Engineer: The target is a bacterial Xre family protein, the antitoxin component of a toxin-antitoxin system: MIKSELLRKKIDESGYKQSFIAKSIELTPCGLRLKISNKNEFKASEIMKLSELLSISKEERDLIFFD

The starting binder is this nanobody: QVQLQESGGGLVQAGGSLRLSCAASGTLSNIRLMGWYRQAPGKERELVAGILSNGGTGYADSVKGRFTISRDNAKNTVYLQMNSLKPEDTAVYYCAVIERSRYDPRGFERYWGQGTQVTVSS

In silico complex, binder last:
Amino acid sequence: MIKSELLRKKIDESGYKQSFIAKSIELTPCGLRLKISNKNEFKASEIMKLSELLSISKEERDLIFFD
Amino acid sequence: QVQLQESGGGLVQAGGSLRLSCAASGTLSNIRLMGWYRQAPGKERELVAGILSNGGTGYADSVKGRFTISRDNAKNTVYLQMNSLKPEDTAVYYCAVIERSRYDPRGFERYWGQGTQVTVSS
Repeated sequence: MIKSELLRKKIDESGYKQSFIAKSIELTPCGLRLKISNKNEFKASEIMKLSELLSISKEERDLIFFD
Repeated sequence: QVQLQESGGGLVQAGGSLRLSCAASGTLSNIRLMGWYRQAPGKERELVAGILSNGGTGYADSVKGRFTISRDNAKNTVYLQMNSLKPEDTAVYYCAVIERSRYDPRGFERYWGQGTQVTVSS
């Protein structure tokens, strides 16, 4: 559903550890890992919090999270 | 300010190919995305393909495997190679450039081309 590789690249570019990102958007590290791997879906609120944390524009969200 | 010049659209038979280009001119300081949207009559504008500042590419499922986006950083130009075209690909294609705002560190500036018509006949 999401473009996992693009999201992973954004996370790598940010320099934040996944555990910090998970805490910042109110997920466990396991919960975040499952969503990044398309095992569970992101909620809209999680996408918006992630976008704020990682400075992801609407157009980049369209590319990463929607088809 | 950024200005976008699109070219490469036209009329083509189903199964054919077209290559769109979009040259960006002006001061580009912090590009986050270069890409293509399209809008068919009576439909909402939709994402087709994009290339991120880190080189990552993404495609709408409807075009995956048929379209390829690429970028020439020296010319600030993005290309969309469209192969195996279908009548459903008929739309106005818009180049988009998204950069980080110089005035608001959490904001973005959005630049759009005027659009180029792609028509695929059966």

Where do they meet?

Analyst: The site is largely helical and highly charged. Target Lys9, Lys10 and Glu13 form one part, and Glu59, Glu60 and Asp62 an acidic stretch, with Leu6 and Leu63 offering hydrophobic surface. A target loop adds Ser55, Ile56 and Ser57. Numbering is sequential along each chain, with no antibody scheme. All structures, and all gains or losses in binding, are computed rather than measured.

Engineer: What does S53N do in the binder's CDR2?

Analyst: It is predicted to destabilize the complex strongly, so the starting sequence remains the working design. Binder Ser53 only grazes target Glu13, and the asparagine variant cannot be placed reliably. That faint contact does not explain so large a loss.

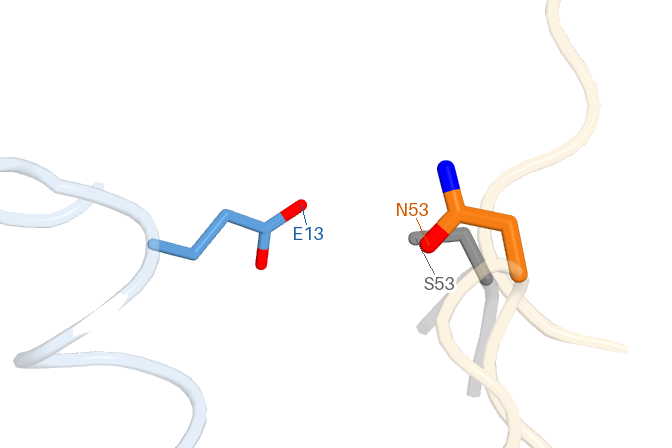
S53N overlaid on the earlier pose near target Glu13, with the old side chain gray, the new one orange and the target blue. These views use one predicted model apiece and draw its polar contacts as dashes; the text counts only contacts that most of the models share.

Engineer: What about L33F/L52I, in CDR1 and CDR2?

Analyst: The calculation favors the pair, which becomes the working design. Binder Phe33 keeps the leucine's packing against target Glu59 and Glu60, though not Leu63 in this model. Binder Ile52 stays on target Leu6 and trades Leu63 for Lys10 and Glu60. Nearby, binder Ser53 gains hydrogen bonds to target Lys10 and Glu13, while binder Arg32 moves its salt bridge from Glu60 to Glu13. The reshaped hydrophobic pair may seat the loops better, but neither mutation can be credited alone.

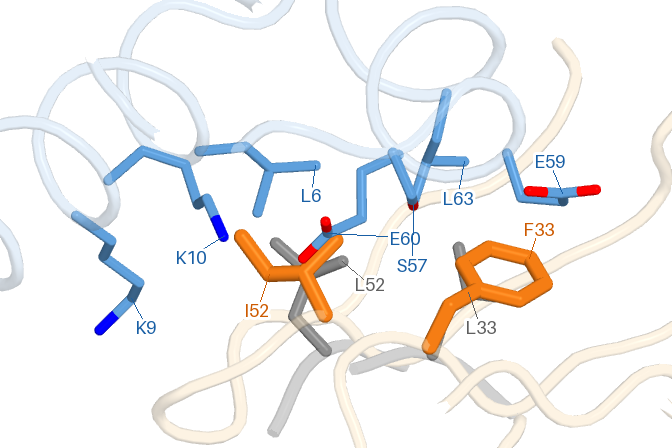
L33F/L52I among target Leu6, Lys10, Glu59, Glu60 and Leu63.

Engineer: And R32N, in CDR1?

Analyst: It is predicted to stabilize the complex greatly and is carried forward. Binder Arg32 has a salt bridge to target Glu13 and a hydrogen bond to the Ser55 backbone, but lies near the positive Lys10. Asparagine instead hydrogen-bonds to target Ser57 and Glu60 and rests against Glu60. Relief from repulsion, together with these new bonds, probably outweighs the lost salt bridge.

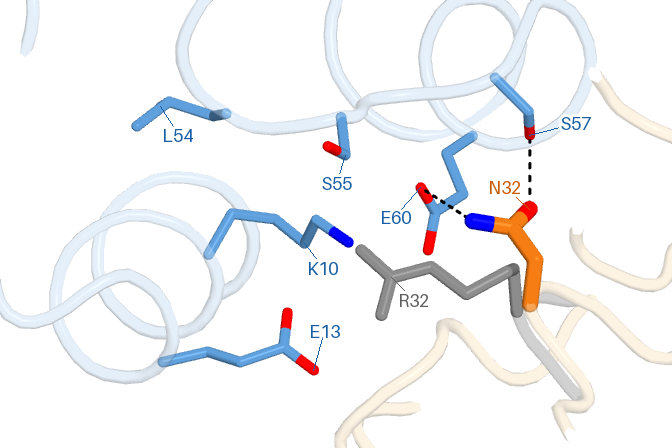
R32N with target Lys10, Glu13, Ser55, Ser57 and Glu60.

Engineer: How does S53Q/R110I, in CDR2 and CDR3, fare?

Analyst: It is computed to be very unfavorable and is dropped. Binder Ser53 now hydrogen-bonds to target Lys10, Glu13 and Glu60, and binder Arg110 forms a salt bridge with target Glu59. The variant has no dependable structure. Glutamine may overreach the serine's partners, and isoleucine cannot pair with a charge.

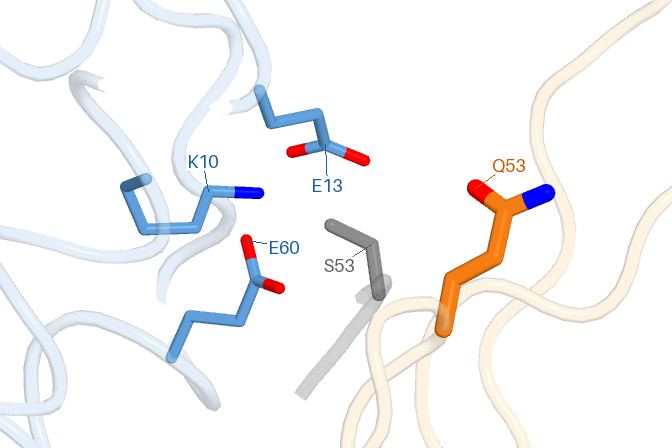
S53Q on the earlier pose, beside target Lys10, Glu13 and Glu60.

Engineer: What happens with S53T?

Analyst: The calculation disfavors it, so serine stays. Threonine retains hydrogen bonds to target Lys10 and Glu60, but merely rests against Glu13, and the bond from the binder backbone to Glu60 disappears. Its extra methyl group may nudge this polar network out of alignment.

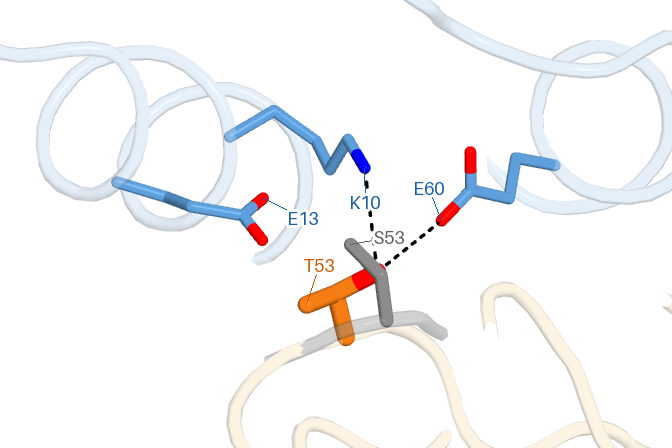
S53T with target Lys10, Glu13 and Glu60.

Engineer: And F33Y/G58M, in CDR1 and CDR2?

Analyst: This variant is strongly disfavored by the calculation and set aside. Binder Phe33 lies against target Glu59 and Glu60, while binder Gly58 brushes target Lys3, Leu6 and Leu63. The new contacts are uncertain. Either the added hydroxyl near the acids or a long side chain replacing glycine could crowd the interface.

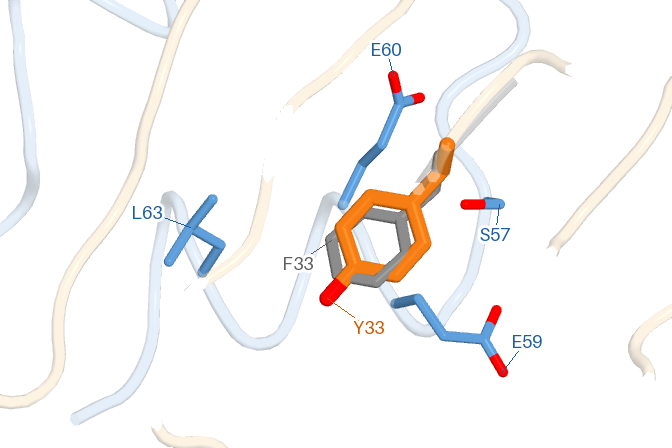
F33Y superimposed on the earlier pose, with target Ser57, Glu59, Glu60 and Leu63.

Engineer: What comes of N32W/G56L, in the same two loops?

Analyst: A large destabilization is predicted, and neither mutation is kept. Binder Asn32 hydrogen-bonds to target Ser57 and Glu60, and binder Gly56 lightly meets target Leu6 and Lys9. No trustworthy arrangement emerges for the variant. Tryptophan is unlikely to reproduce the small amide's bonds, and leucine may lack room.

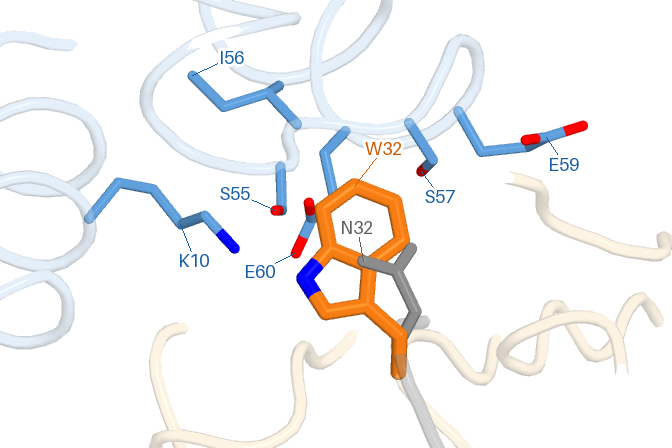
N32W on the earlier pose, near target Lys10, Ser55, Ser57 and Glu60.

Engineer: How about N54E/R100Y, in CDR2 and CDR3?

Analyst: The pair is computed to be favorable and joins the working design. Binder Asn54 contacts target Lys9 and Glu13 and hydrogen-bonds to the Lys9 backbone. Glutamate loses that bond but adds packing and a salt bridge with target Lys10, despite approaching the negative Glu60. Binder Arg100 sits near that same lysine, whereas neutral Tyr100 just skims it and Ser55. Binder Ile52 also gains contact with target Lys9, and binder Ser53 loses its bond to Glu13. Both mutations plausibly suit the charge on Lys10, though their contributions cannot be separated.

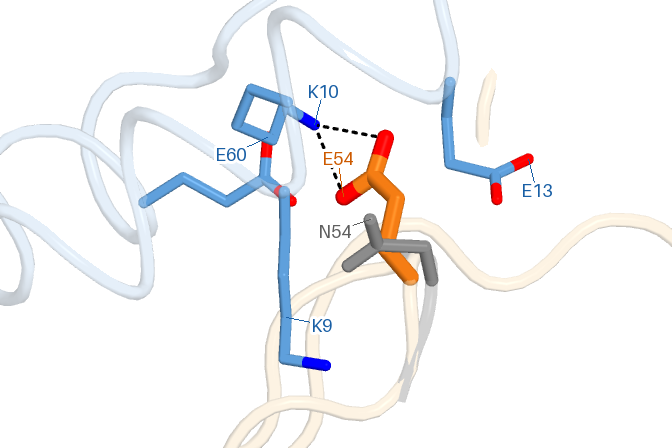
N54E with target Lys9, Lys10, Glu13 and Glu60.

Engineer: What does E54Y/R110K do?

Analyst: It is predicted to destabilize the complex sharply and is discarded. Binder Tyr54 still touches target Lys9 and Glu13, but loses the packing and salt bridge with Lys10. Binder Lys110 preserves the arginine's contacts with target Glu59. Elsewhere in the binder, Tyr100 gains a hydrogen bond to target Lys10 and Ile52 leaves target Lys9. The missing salt bridge is the likeliest cause, although this variant does not isolate it.

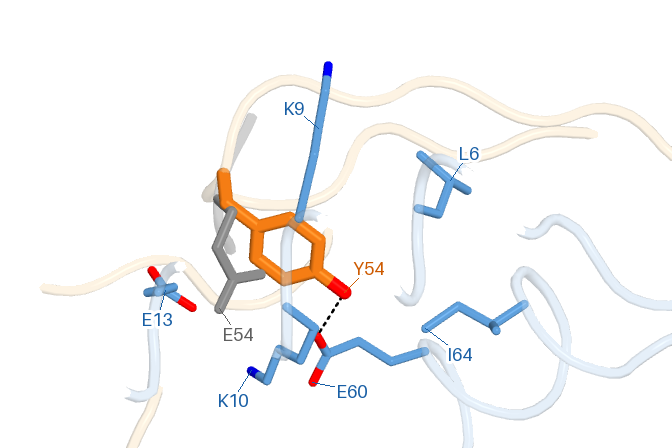
E54Y among target Leu6, Lys9, Lys10, Glu13 and Glu60.

Engineer: And I98H, in CDR3?

Analyst: The calculation heavily disfavors it, so isoleucine remains. Binder Ile98 rests against target Glu59, while the histidine variant's placement is unresolved. Glutamate has a nonpolar stem, which an aliphatic side chain may fit better than a flat, polar ring does.

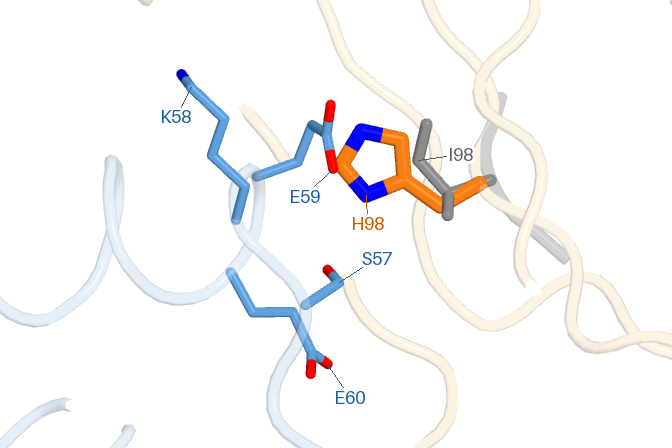
I98H overlaid on the earlier pose, with target Ser57, Lys58, Glu59 and Glu60.

Engineer: What about I52L/E54D, both in CDR2?

Analyst: They are computed to be highly unfavorable together and are not adopted. Binder Ile52 contacts target Leu6, Lys9, Lys10 and Glu60, and binder Glu54 pairs with Lys10. The variant yields no reliable model. Since hydrophobicity and charge are conserved, the loss suggests that branching, reach or both matter here.

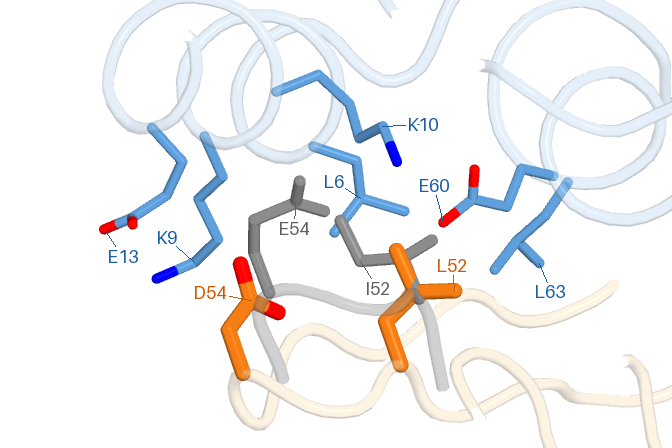
I52L/E54D on the earlier pose, with target Leu6, Lys9, Lys10, Glu13 and Glu60.

Engineer: How does S53G/G58V come out?

Analyst: It is predicted to destabilize the complex severely, leaving the working design unchanged. Glycine removes the binder hydroxyl that bonds to target Lys10 and Glu60, and may loosen the loop. Valine adds bulk where binder Gly58 approaches target Lys3, Leu6 and Leu63. With the variant's geometry uncertain, either could be responsible.

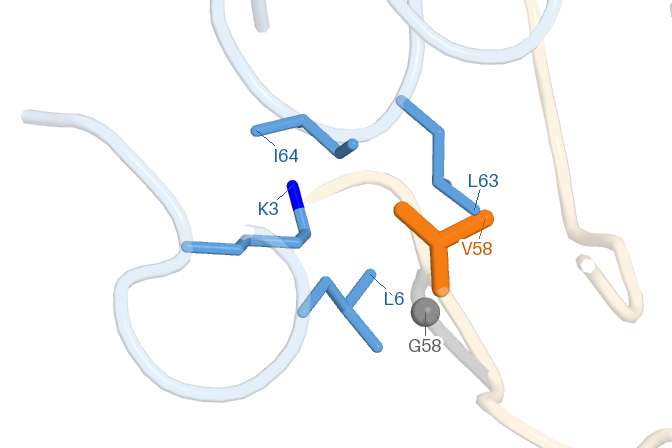
G58V superimposed on the earlier pose, near target Lys3, Leu6, Leu63 and Ile64.

Engineer: And Y100R/R110D, both in CDR3?

Analyst: This variant is disfavored by the calculation and is not kept. Unlike the lightly engaged tyrosine, binder Arg100 hydrogen-bonds to the target Ser55 backbone, but it returns positive charge beside Lys10. Binder Asp110 replaces the salt bridge to target Glu59 with a meeting of two acids. Binder Ile52 also loses contact with target Lys9. Repulsion at either mutated position could contribute.

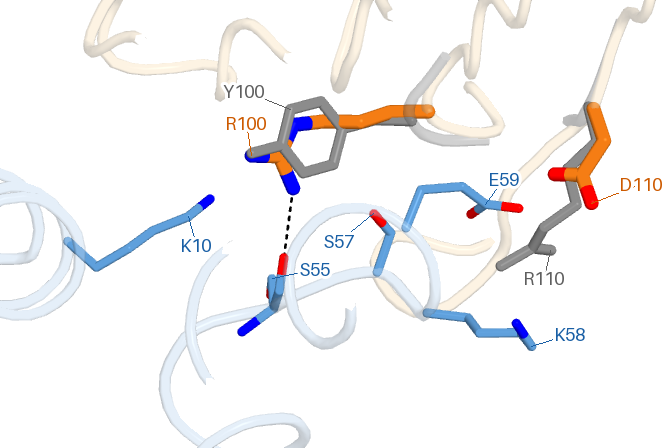
Y100R/R110D with target Lys10, Ser55 and Glu59.

Engineer: What is the result for S53Y?

Analyst: It is computed to be unfavorable, and serine is retained. Tyrosine lies against target Glu13 but gives up the hydrogen bonds to Lys10 and Glu60. Binder Phe33, Ile52 and Glu54 lose packing with target Leu63, Lys9 and Lys10, respectively. New hydrogen bonds, from the binder's Glu54 backbone to target Lys9 and from binder Tyr100 to target Lys10, apparently do not compensate.

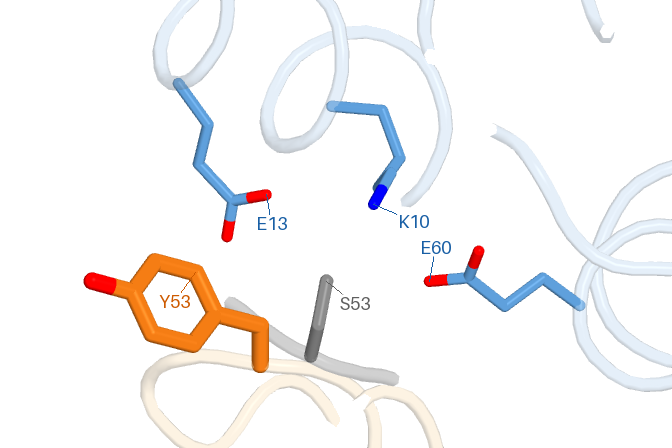
S53Y beside target Lys10, Glu13 and Glu60.

Engineer: What about E54D/R110S?

Analyst: The calculation strongly disfavors the pair, so it is dropped. Binder Glu54 and Arg110 form salt bridges with target Lys10 and Glu59, respectively. The variant cannot be positioned with confidence, but both bridges seem at risk, because aspartate is shorter and serine is uncharged.

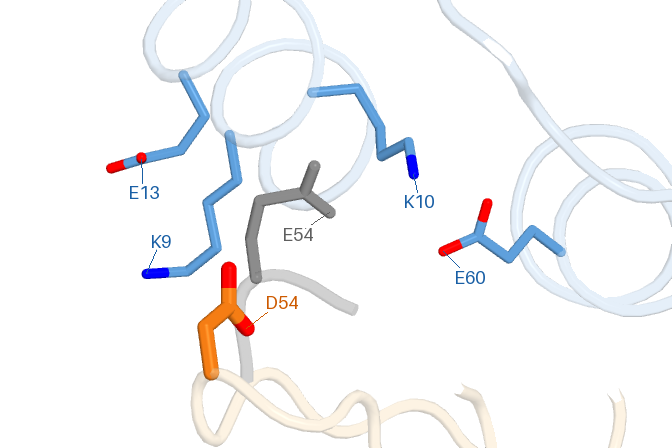
E54D on the earlier pose, with target Lys9, Lys10, Glu13 and Glu60.

Engineer: How does G58Y/I98R fare?

Analyst: It is predicted to destabilize the complex greatly and is left behind. Binder Gly58 has only glancing contact with target Lys3, Leu6 and Leu63, and binder Ile98 sits against target Glu59. Arginine might seem suited to that acid, but it could disturb the packing, and tyrosine may not fit in glycine's place. No dependable structure distinguishes these possibilities.

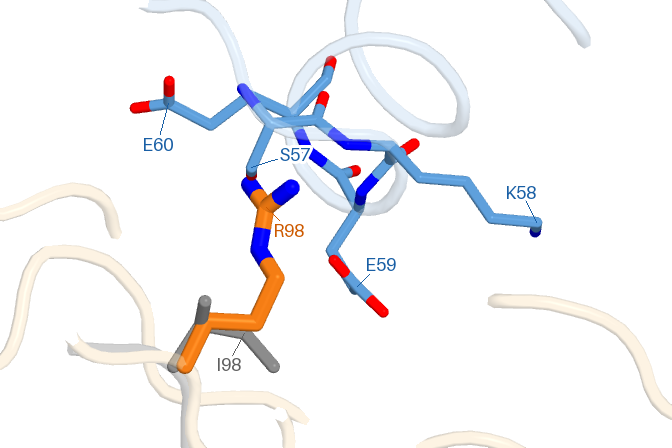
I98R overlaid on the earlier pose, near target Ser57, Lys58, Glu59 and Glu60.

Engineer: And G50V/P105H, in CDR2 and CDR3?

Analyst: This is computed to be very unfavorable, and the working design stands. Binder Gly50 and Pro105 scarcely reach target Leu63 and Ser55, respectively, and the variant's contacts are undetermined. Such light contacts explain little, though replacing glycine or proline could alter loop shape.

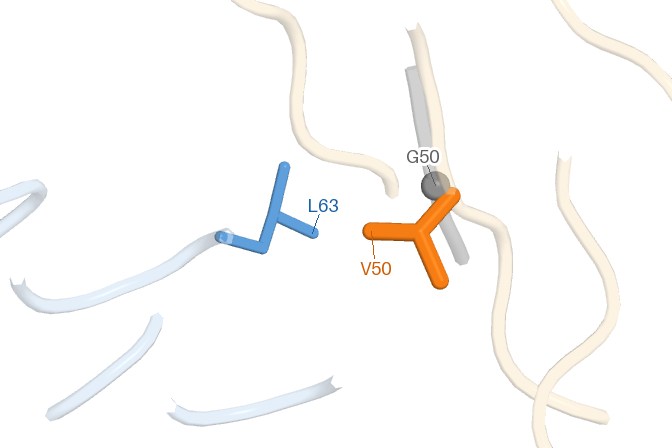
G50V on the earlier pose, beside target Leu63.

Engineer: Which design is best overall?

Analyst: The one carrying R32N/L33F/L52I/N54E/R100Y, which has a confidently modelled interface and is predicted to form a far more stable complex than the starting nanobody: QVQLQESGGGLVQAGGSLRLSCAASGTLSNINFMGWYRQAPGKERELVAGIISEGGTGYADSVKGRFTISRDNAKNTVYLQMNSLKPEDTAVYYCAVIEYSRYDPRGFERYWGQGTQVTVSS

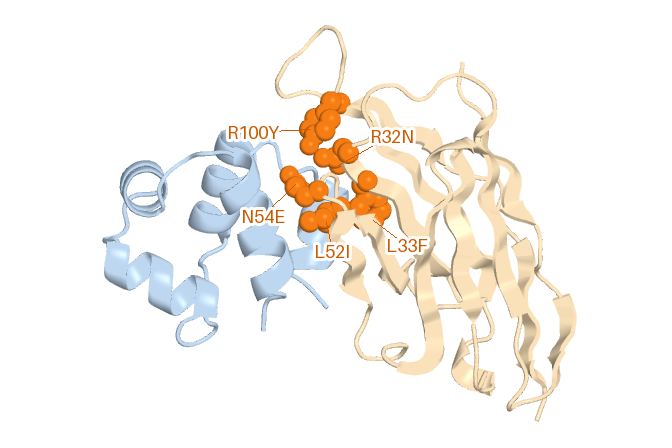
The whole final complex, with the target pale blue, the binder pale orange and the side chains that differ from the start as orange spheres.

Engineer: What does this target want from a binder?

Analyst: The predictions favor charge matched locally. Near target Lys10, that means an acidic binder Glu54 and neutral residues at 32 and 100. Asn32, which hydrogen-bonds to target Ser57 and Glu60, is the one improvement isolated by a single mutation. Opposite target Glu59, the favored design keeps the positive Arg110. Binder Arg106 likewise pairs with target Glu52, although no variant tests it.

For packing, the predictions favor binder Phe33 against target Glu59, Glu60 and Leu63, binder Ile52 against target Leu6, Lys9, Lys10 and Glu60, and binder Ile98 against target Glu59. Even this charged surface appears to reward hydrophobic side chains of suitable shape. At binder position 53, they prefer serine, bonded to target Lys10 and Glu60, over asparagine, threonine or tyrosine.

The calculations argue against arginine beside target Lys10, an acid facing target Glu59 and histidine at binder position 98. Variants that replace binder Glu54 or enlarge Gly50, Gly56 or Gly58 are also disfavored, though each carries a second mutation, so those cautions are less certain.